Designing a minibinder for a DinB family protein

The target is a DinB family protein from Chloroflexota bacterium, possibly a single domain of it: MTDTEPAAPTDPTAPTDSTASPASATKEAIRAELEATRAQYRELLNSLSDEDWKQKSGNPSWNVRQLMWHMAWANGYTLNGVDSCRKGKGSNPPNWISDFGNTWITRIGARGATKQSVAEKYEGSHAKALAALETVQDDEWQKGARVFNQDITVESTFRSIPEHFKEHESDIKKGLGRA

The starting binder is: MKFEKLKELILNYDPETDDELDKEFKKIDDIEELDEVLEDIKDNMEDPEKAAKALTVIFDKYFEKYFDE

Predicted starting complex, target first:
């Protein structure tokens, strides 16, 4: 784990450009992150052979096919996080129940999934995430709730999408012997 | 045999049957029974996405039971 951070920000020497506020810059940054993740998902998907599709991953719960389906499915759930944050309240079941549900929904839902079907599923959930992003008002980014026994905000809900992708991309690469 | 109605509701999921789905799910006594139901349907489904949607509804309602407002 790296704990090094860049030294200091550059001070502005001219009048601040008012075309982008910090809140507007946040939405633009998140939109760019979601689009980059979409491209990375597609790049990963296109890199998988038919043999890779069936391989065990570095994740003890799921193989490559199941992980690809899972990532596409899970993006739809981030929309529930936004609603919880707006209400200030969410569901907090025992973690073992959530883990059990997550595992089995994925095992069953991913059965028979193809590269084409998960590509379509990801496009759909990506479109829903973007639509939700466009509804966020400037004063909402730090609204938070406790959901699945974790404190989240509107902002962190969207940023969890690239984080979740990176985590499972790593699982897939490990299972396939890719550095 | 056991839980045949629940399996049928999952495999033929329709939002119009959500209340019936919930009632049948509540007959599960422990996690081992649920695990058996899920194993039974894993190999017998035409529409895995439909079954996954049904399971999502079940788990959301089960979680509501723990966090009643």
């Amino acid at each position: 784990m790296t704990d090094t951070e860049p030294a200091a920000p550059t001070d502005p020497t001219a009048p601040t450009d008012s075309t982008a506020s910090p809140a507007s810059a946040t939405k633009e940054a998140i939109r760019a992150e979601l689009e980059a993740t979409r491209a990375q998902y597609r790049e990963l998907l296109n890199s998988l052979s038919d043999e890779d599709w069936k391989q065990k991953s570095g994740n003890p719960s799921w193989n490559v096919r199941q992980l690809m389906w899972h990532m596409a499915w899970a993006n739809g759930y981030t929309l529930n996080g936004v609603d919880s944050c707006r209400k200030g309240k969410g569901s907090n079941p025992p973690n073992w129940i959530s883990d059990f549900g997550n595992t089995w929904i994925t095992r069953i839902g991913a059965r028979g999934a193809t590269k084409q079907s998960v590509a379509e599923k990801y496009e759909g959930s990506h479109a829903k995430a973007l639509a939700a992003l466009e509804t966020v008002q400037d004063d909402e980014w730090q609204k938070g709730a406790r959901v699945f026994n974790q404190d989240i905000t509107v902002e962190s809900t969207f940023r969890s999408i690239p984080e979740h992708f990176k985590e499972h991309e790593s699982d897939i690469k490990k299972g396939l012997g890719r550095a | 045999m056991k839980f045949e109605k629940l399996k049928e509701l999952i495999l033929n999921y329709d939002p119009e049957t959500d209340d019936e789905l919930d009632k049948e799910f509540k007959k599960i006594d422990d996690i081992e029974e649920l695990d058996e139901v899920l194993e039974d349907i894993k190999d017998n489904m035409e529409d895995p996405e439909k079954a996954a949607k049904a399971l999502t509804v079940i788990f959301d309602k089960y979680f509501e039971k723990y966090f009643d407002e």

All structures and binding effects here are predictions drawn from modelled interfaces, not measurements.

What happens when the starting binder, the first parent, takes L34R and D60N? The result is a large predicted loss. L34 in binder helix 3 rests against target F100, while D60 in helix 4 only grazes target Y77. The variant cannot be placed reliably, so its new contacts are unknown. A charged arginine is plausibly a poor partner for the phenylalanine ring, though D60N may contribute. The parent stays.

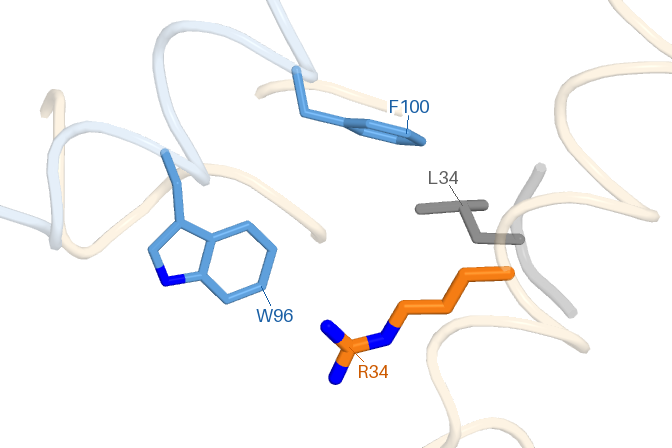
L34R near target W96 and F100, overlaid on the parent's pose, with the old side chain gray, the new one orange and target residues blue. Dashes in these pictures mark polar contacts in a single prediction; the description keeps to bonds found in a majority of the models.

How do E49L, F67Q and E69M fare together? Predicted affinity falls sharply, again with no dependable binding pose. In the parent, E49 in helix 4 hydrogen-bonds to target W69 and forms a salt bridge with target K121, and leucine can do neither. Binder F67, in the C-terminal loop, lies against target N92 and P93, while binder E69 has no lasting contact. Losing the glutamate's bonds is a likely cause, but the mutations cannot be separated. All are dropped.

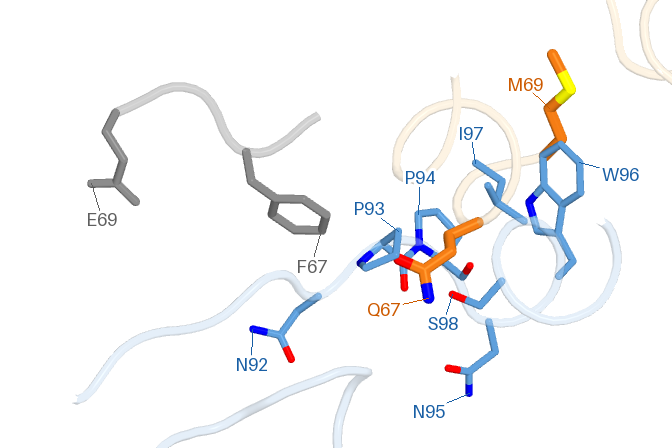
F67Q and E69M beside target N92 to S98, overlaid on the parent's pose.

What about P15E, D18E and F67Y? They bring a large predicted gain. Binder positions 15 and 18 stay clear of the target, but the ring at 67 moves from target N92 and P93 to K89, G90 and S91. Nearby, binder F63 and Y66 gain backbone hydrogen bonds with target S91 and N92. The more polar tyrosine may help this end of the binder settle along the target loop, although the distant mutations could also matter. This variant becomes the parent.

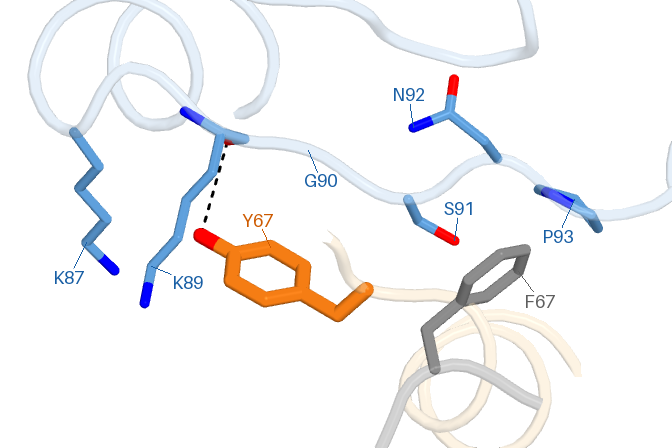
F67Y beside target K87 and the stretch from K89 to P93.

What follows from K42E with M45V? Predicted affinity rises. K42 in binder helix 3 holds a positive charge close to target R107. Glutamate turns that pairing into a salt bridge, keeps the contact with target W104 and the backbone bond to R111, and adds packing against I108. In the adjoining binder loop, V45 touches target R111, where methionine touched I108. Charge complementarity is the likeliest explanation, and both mutations are carried forward.

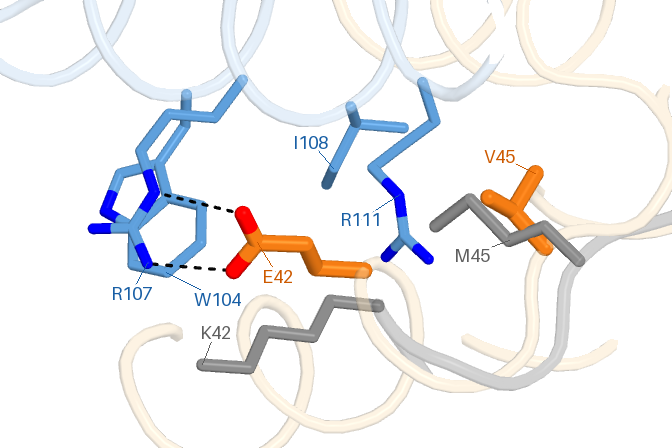
K42E and M45V with target W104, R107, I108 and R111.

Do E39D, T56I and D60E alter the prediction? Predicted affinity is essentially unchanged. In helix 3, position 39 exchanges packing on target W104 for a salt bridge with R107. In helix 4, I56 reaches target W73 and I105 instead of Y77, and the longer E60 loses the hydrogen bond that aspartate makes to Y77. The new contacts may simply offset the old ones, and the parent is kept.

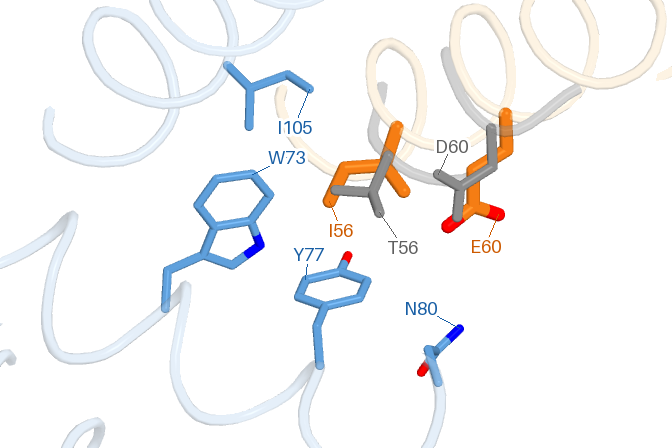
T56I and D60E with target W73, Y77, N80 and I105.

What is the effect of F63A and D68N? There is no appreciable predicted change. F63 in helix 4 packs against target P93, I97, S98 and F148. Alanine keeps only P93 and the backbone bond to S91, but binder F59 shifts from target F100 and I105 onto I97, S98 and F148, which may compensate. In the binder's tail, N68 retains its backbone bond to target G90 and touches K89. Neither mutation is adopted.

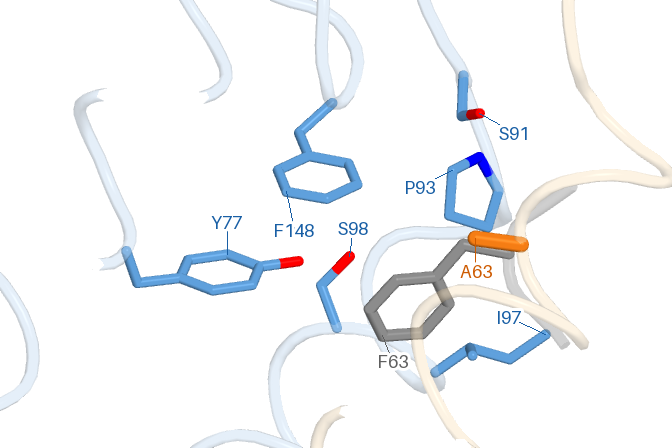
F63A with target Y77, S91, P93, I97, S98 and F148.

How does a variant with E42L, V45K and Y67F compare? It is a far poorer predicted binder, and the model finds no trustworthy arrangement for it. Leucine removes the salt bridge to target R107, lysine puts a positive charge where V45 touches target R111, and phenylalanine removes the hydroxyl from the ring lying on target K89 and G90. The starting binder docks with F67 and no acid at 42, so repulsion from K45, or the combination, is a reasonable suspect. The parent stands.

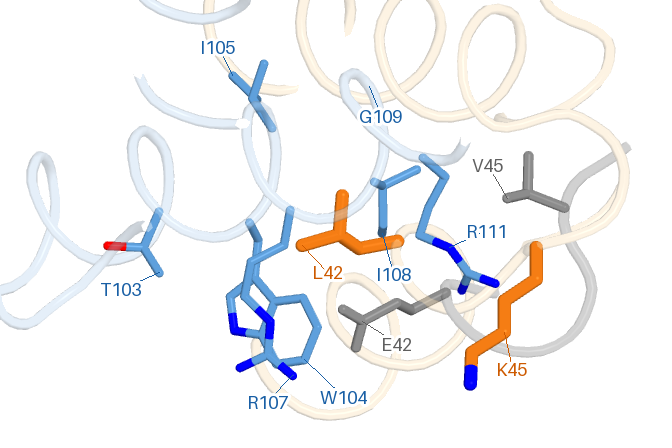
E42L and V45K near target W104, R107, I108 and R111, overlaid on the parent's pose.

What do I31V, E42K and P48Y do? Predicted affinity decreases. V31 in helix 3 still touches target W96 and F100, and Y48 in helix 4 keeps proline's contacts with target G109 and R111 while adding G112. The clearest change is at 42, where lysine replaces the salt bridge with like charges close together. Binder E39 and D43 pair with target R107 and R111, apparently without making up the difference. This supports an acid at 42, though it does not isolate the effect, and the variant is set aside.

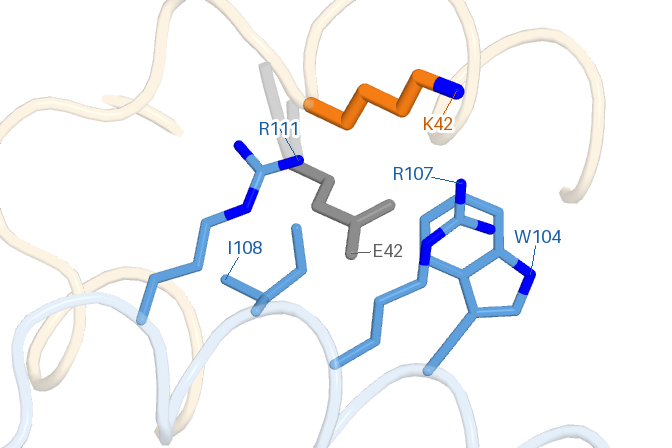
E42K with target W104, R107, I108 and R111.

Where do L38T and F59Q lead? They give a large predicted loss. L38 in helix 3 nestles among target F100, W104 and I108, but the shorter, polar threonine makes no lasting contact. Q59 in helix 4 hydrogen-bonds to target Y77 and keeps G101 and I105, yet gives up F100. Binder I31 also leaves target W96 and F100. A new hydrogen bond seems poor compensation for uncovering so much nonpolar surface, and the parent remains.

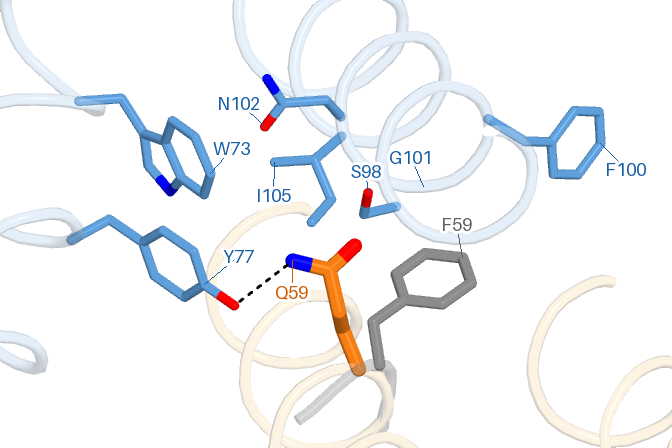
F59Q with target W73, Y77, F100, G101 and I105.

What comes of I31M, F59L and Y67H? Predicted affinity holds steady. M31 keeps target W96 but not F100, which binder F25 now touches. L59 leaves target F100 and G101, keeps I105, and reaches W73, Y77 and I97. H67 swaps tyrosine's packing for a hydrogen bond to the backbone of target G90. The nonpolar surface apparently stays covered in a different arrangement, and the parent is retained.

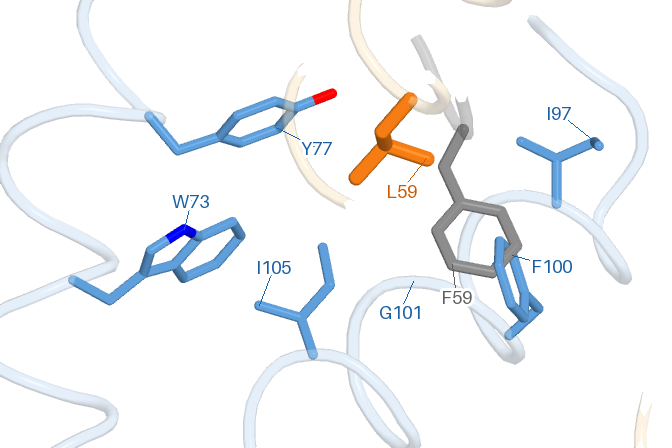
F59L with target W73, Y77, I97, F100, G101 and I105.

How does the binder respond to D30E, L38K and I41K? Predicted affinity drops steeply, and the binder shifts on the target. In helix 3, L38 normally covers target F100, W104 and I108, and I41 also touches I108. Neither lysine holds a contact, and loop residue 30 loses its faint touch on target W96. Binder Y13, E18 and L21 meet target W96 and F100 instead. The lysines probably suit neither the nonpolar patch nor the arginines bordering it. The variant is discarded.

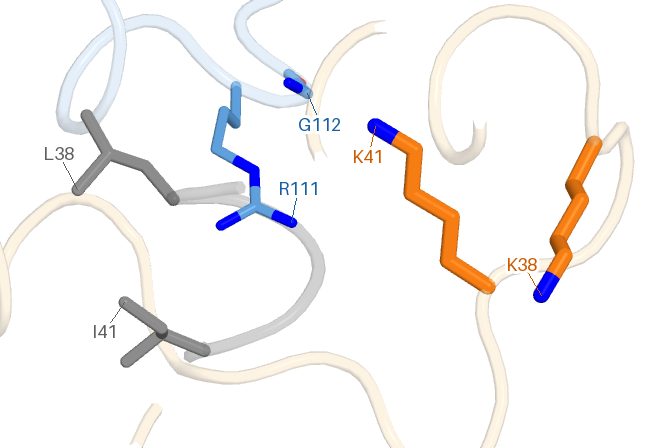
L38K and I41K near target R111 and G112, with the parent overlaid on the variant's pose.

What results from I31T with E49Q? The pair gives a predicted loss. T31 keeps target W96 but loses F100. Glutamine is close to glutamate in shape but uncharged, and Q49 abandons target W69 and K121 to hydrogen-bond with the backbone of G109. Since M31 also loses F100 in a variant with no predicted penalty, the missing charge at 49 is the stronger suspect, though threonine's polarity may count too. The parent is unchanged.

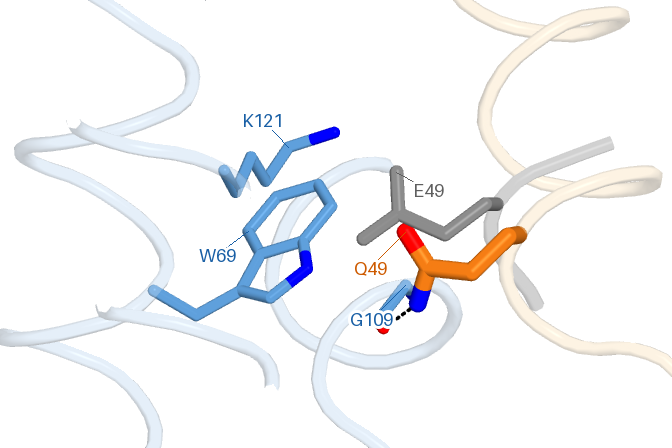
E49Q with target W69, G109 and K121.

Does it matter if helix 3 carries E39Y and D43N? The predicted effect is neutral. Y39 lies against target W104 as glutamate does, and N43, like aspartate, only brushes target R111. Neither acid forms a salt bridge in the parent, which may be why their charges are dispensable. The mutations are not kept.

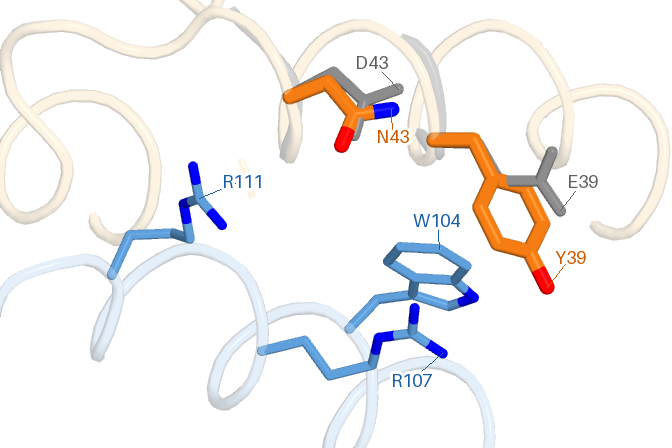
E39Y and D43N with target W104, R107 and R111.

What happens with F59Y and F63V in helix 4? The variant is a poorer predicted binder. Y59 keeps target F100, G101 and I105 and extends to Y77, I97 and F148. V63 retains F148 and the backbone bond to S91 but loses P93, I97 and S98. Alanine is tolerated at 63, so lost bulk alone does not explain the result. A partly buried hydroxyl at 59 or a β-branched valine in the helix might be responsible, but the contacts do not settle it. The parent stays.

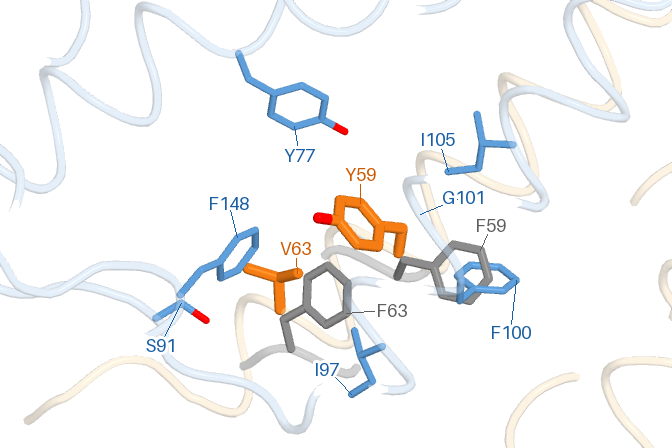
F59Y and F63V with target Y77, S91, I97, F100, G101, I105 and F148.

How do I31M and F59L behave with Y67 left in place? Predicted affinity is about level with the parent's. M31 again keeps target W96 while binder F25 covers F100, and L59 packs against target W73, Y77, I97, G101 and I105. Position 59 therefore seems not to require an aromatic ring. The similar result with and without Y67H also suggests that histidine and tyrosine are comparable at 67. Nothing is carried forward.

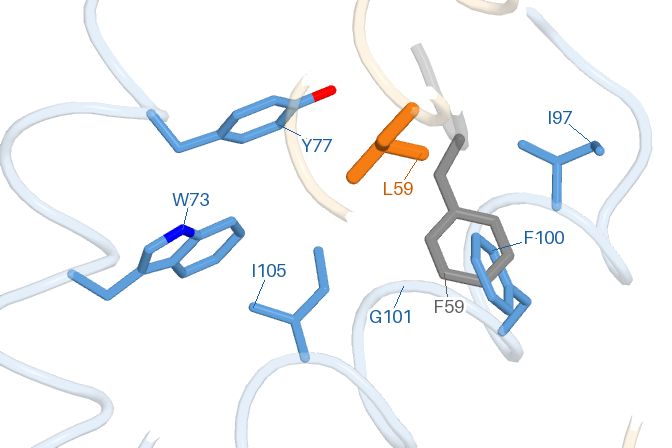
F59L among target W73, Y77, I97, F100, G101 and I105.

What about D30H and E49D? They leave predicted affinity much as it is. Position 30 gives up only a marginal contact with target W96. The shorter D49 no longer reaches target W69 but preserves the salt bridge with K121. Set beside the leucine and glutamine variants, this suggests that negative charge matters more at 49 than the hydrogen bond to tryptophan. The parent is kept.

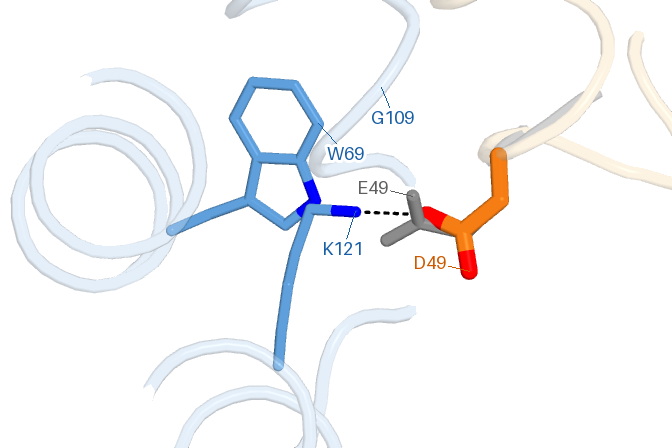
E49D with target W69, G109 and K121.

What do V45S and A52L bring? Predicted affinity falls. S45 replaces valine's packing on target R111 with a backbone hydrogen bond. L52 in helix 4 touches target W69 as alanine does, but binder E49 loses W69 and binder P48 loses target G109. The larger leucine may push this end of the helix away, though serine's lost packing could also contribute. Both mutations are dropped.

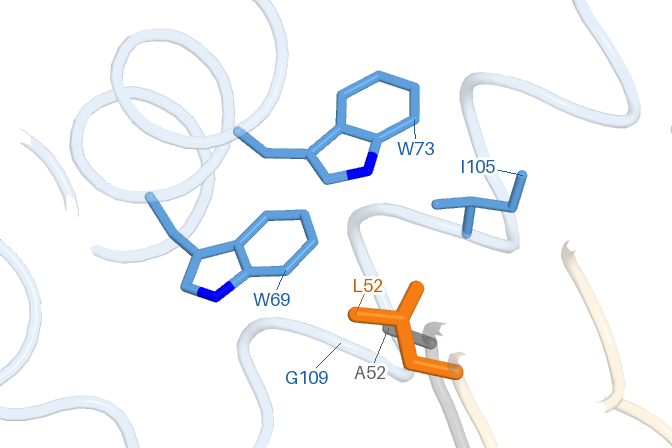
A52L with target W69, W73, I105 and G109.

How do D35T and Y67N compare with the parent? Predicted affinity increases. D35 in helix 3 holds a charge against target F100, whereas neutral threonine only skims F100 and W104. N67 gives up tyrosine's packing on target K89 and G90 and hydrogen-bonds to S91, while binder D68 gains a hydrogen bond to the backbone of target G90. Removing a charge from the aromatic patch and improving polar pairing along the loop could each help. Both mutations are kept.

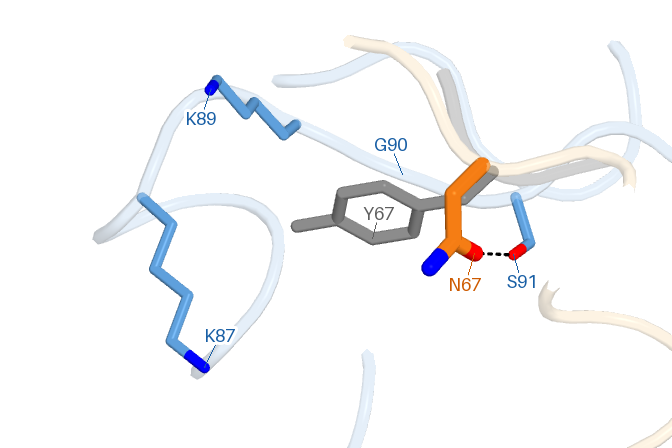
Y67N with target K87, K89, G90 and S91.

This variant is the best overall, a far better predicted binder than the start, from which it differs by P15E, D18E, D35T, K42E, M45V and F67N: MKFEKLKELILNYDEETEDELDKEFKKIDDIEELTEVLEDIEDNVEDPEKAAKALTVIFDKYFEKYNDE

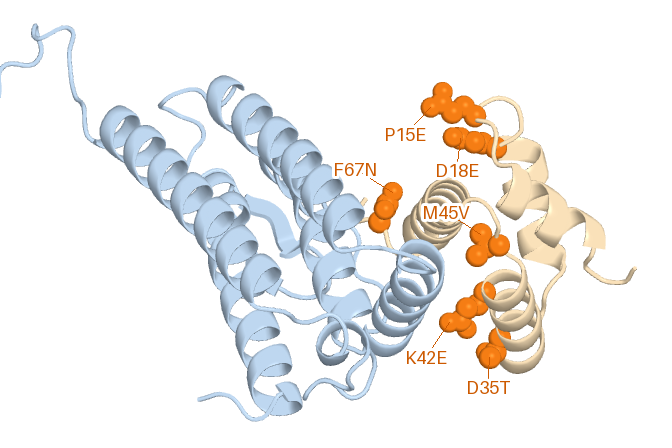
The final complex, with the target pale blue, the binder pale orange and side chains that differ from the start as orange spheres.

The predictions favor a nonpolar core on binder helices 3 and 4, covering target I97, F100, W104, I105 and I108. L38 and F59 appear central, supported by I31, L34, I41 and L55. Leucine can serve at 59, and methionine at 31 alongside it, while 39 and 63 have some latitude. Around this core, the favored binder has glutamate at 42 facing target R107, an acid at 49 facing target K121, valine at 45 against target R111 and a small alanine at 52 against target W69. Its C-terminal end follows target K89 to P94 through backbone hydrogen bonds, with asparagine at 67 bonding to target S91 in the best design.

The predictions argue against charged or polar replacements at binder positions 34, 38, 41 and 59, positive charge at 42 or 45 beside the target's arginines, and loss of the negative charge at 49. Because every variant combines mutations, these preferences for individual positions remain inferences.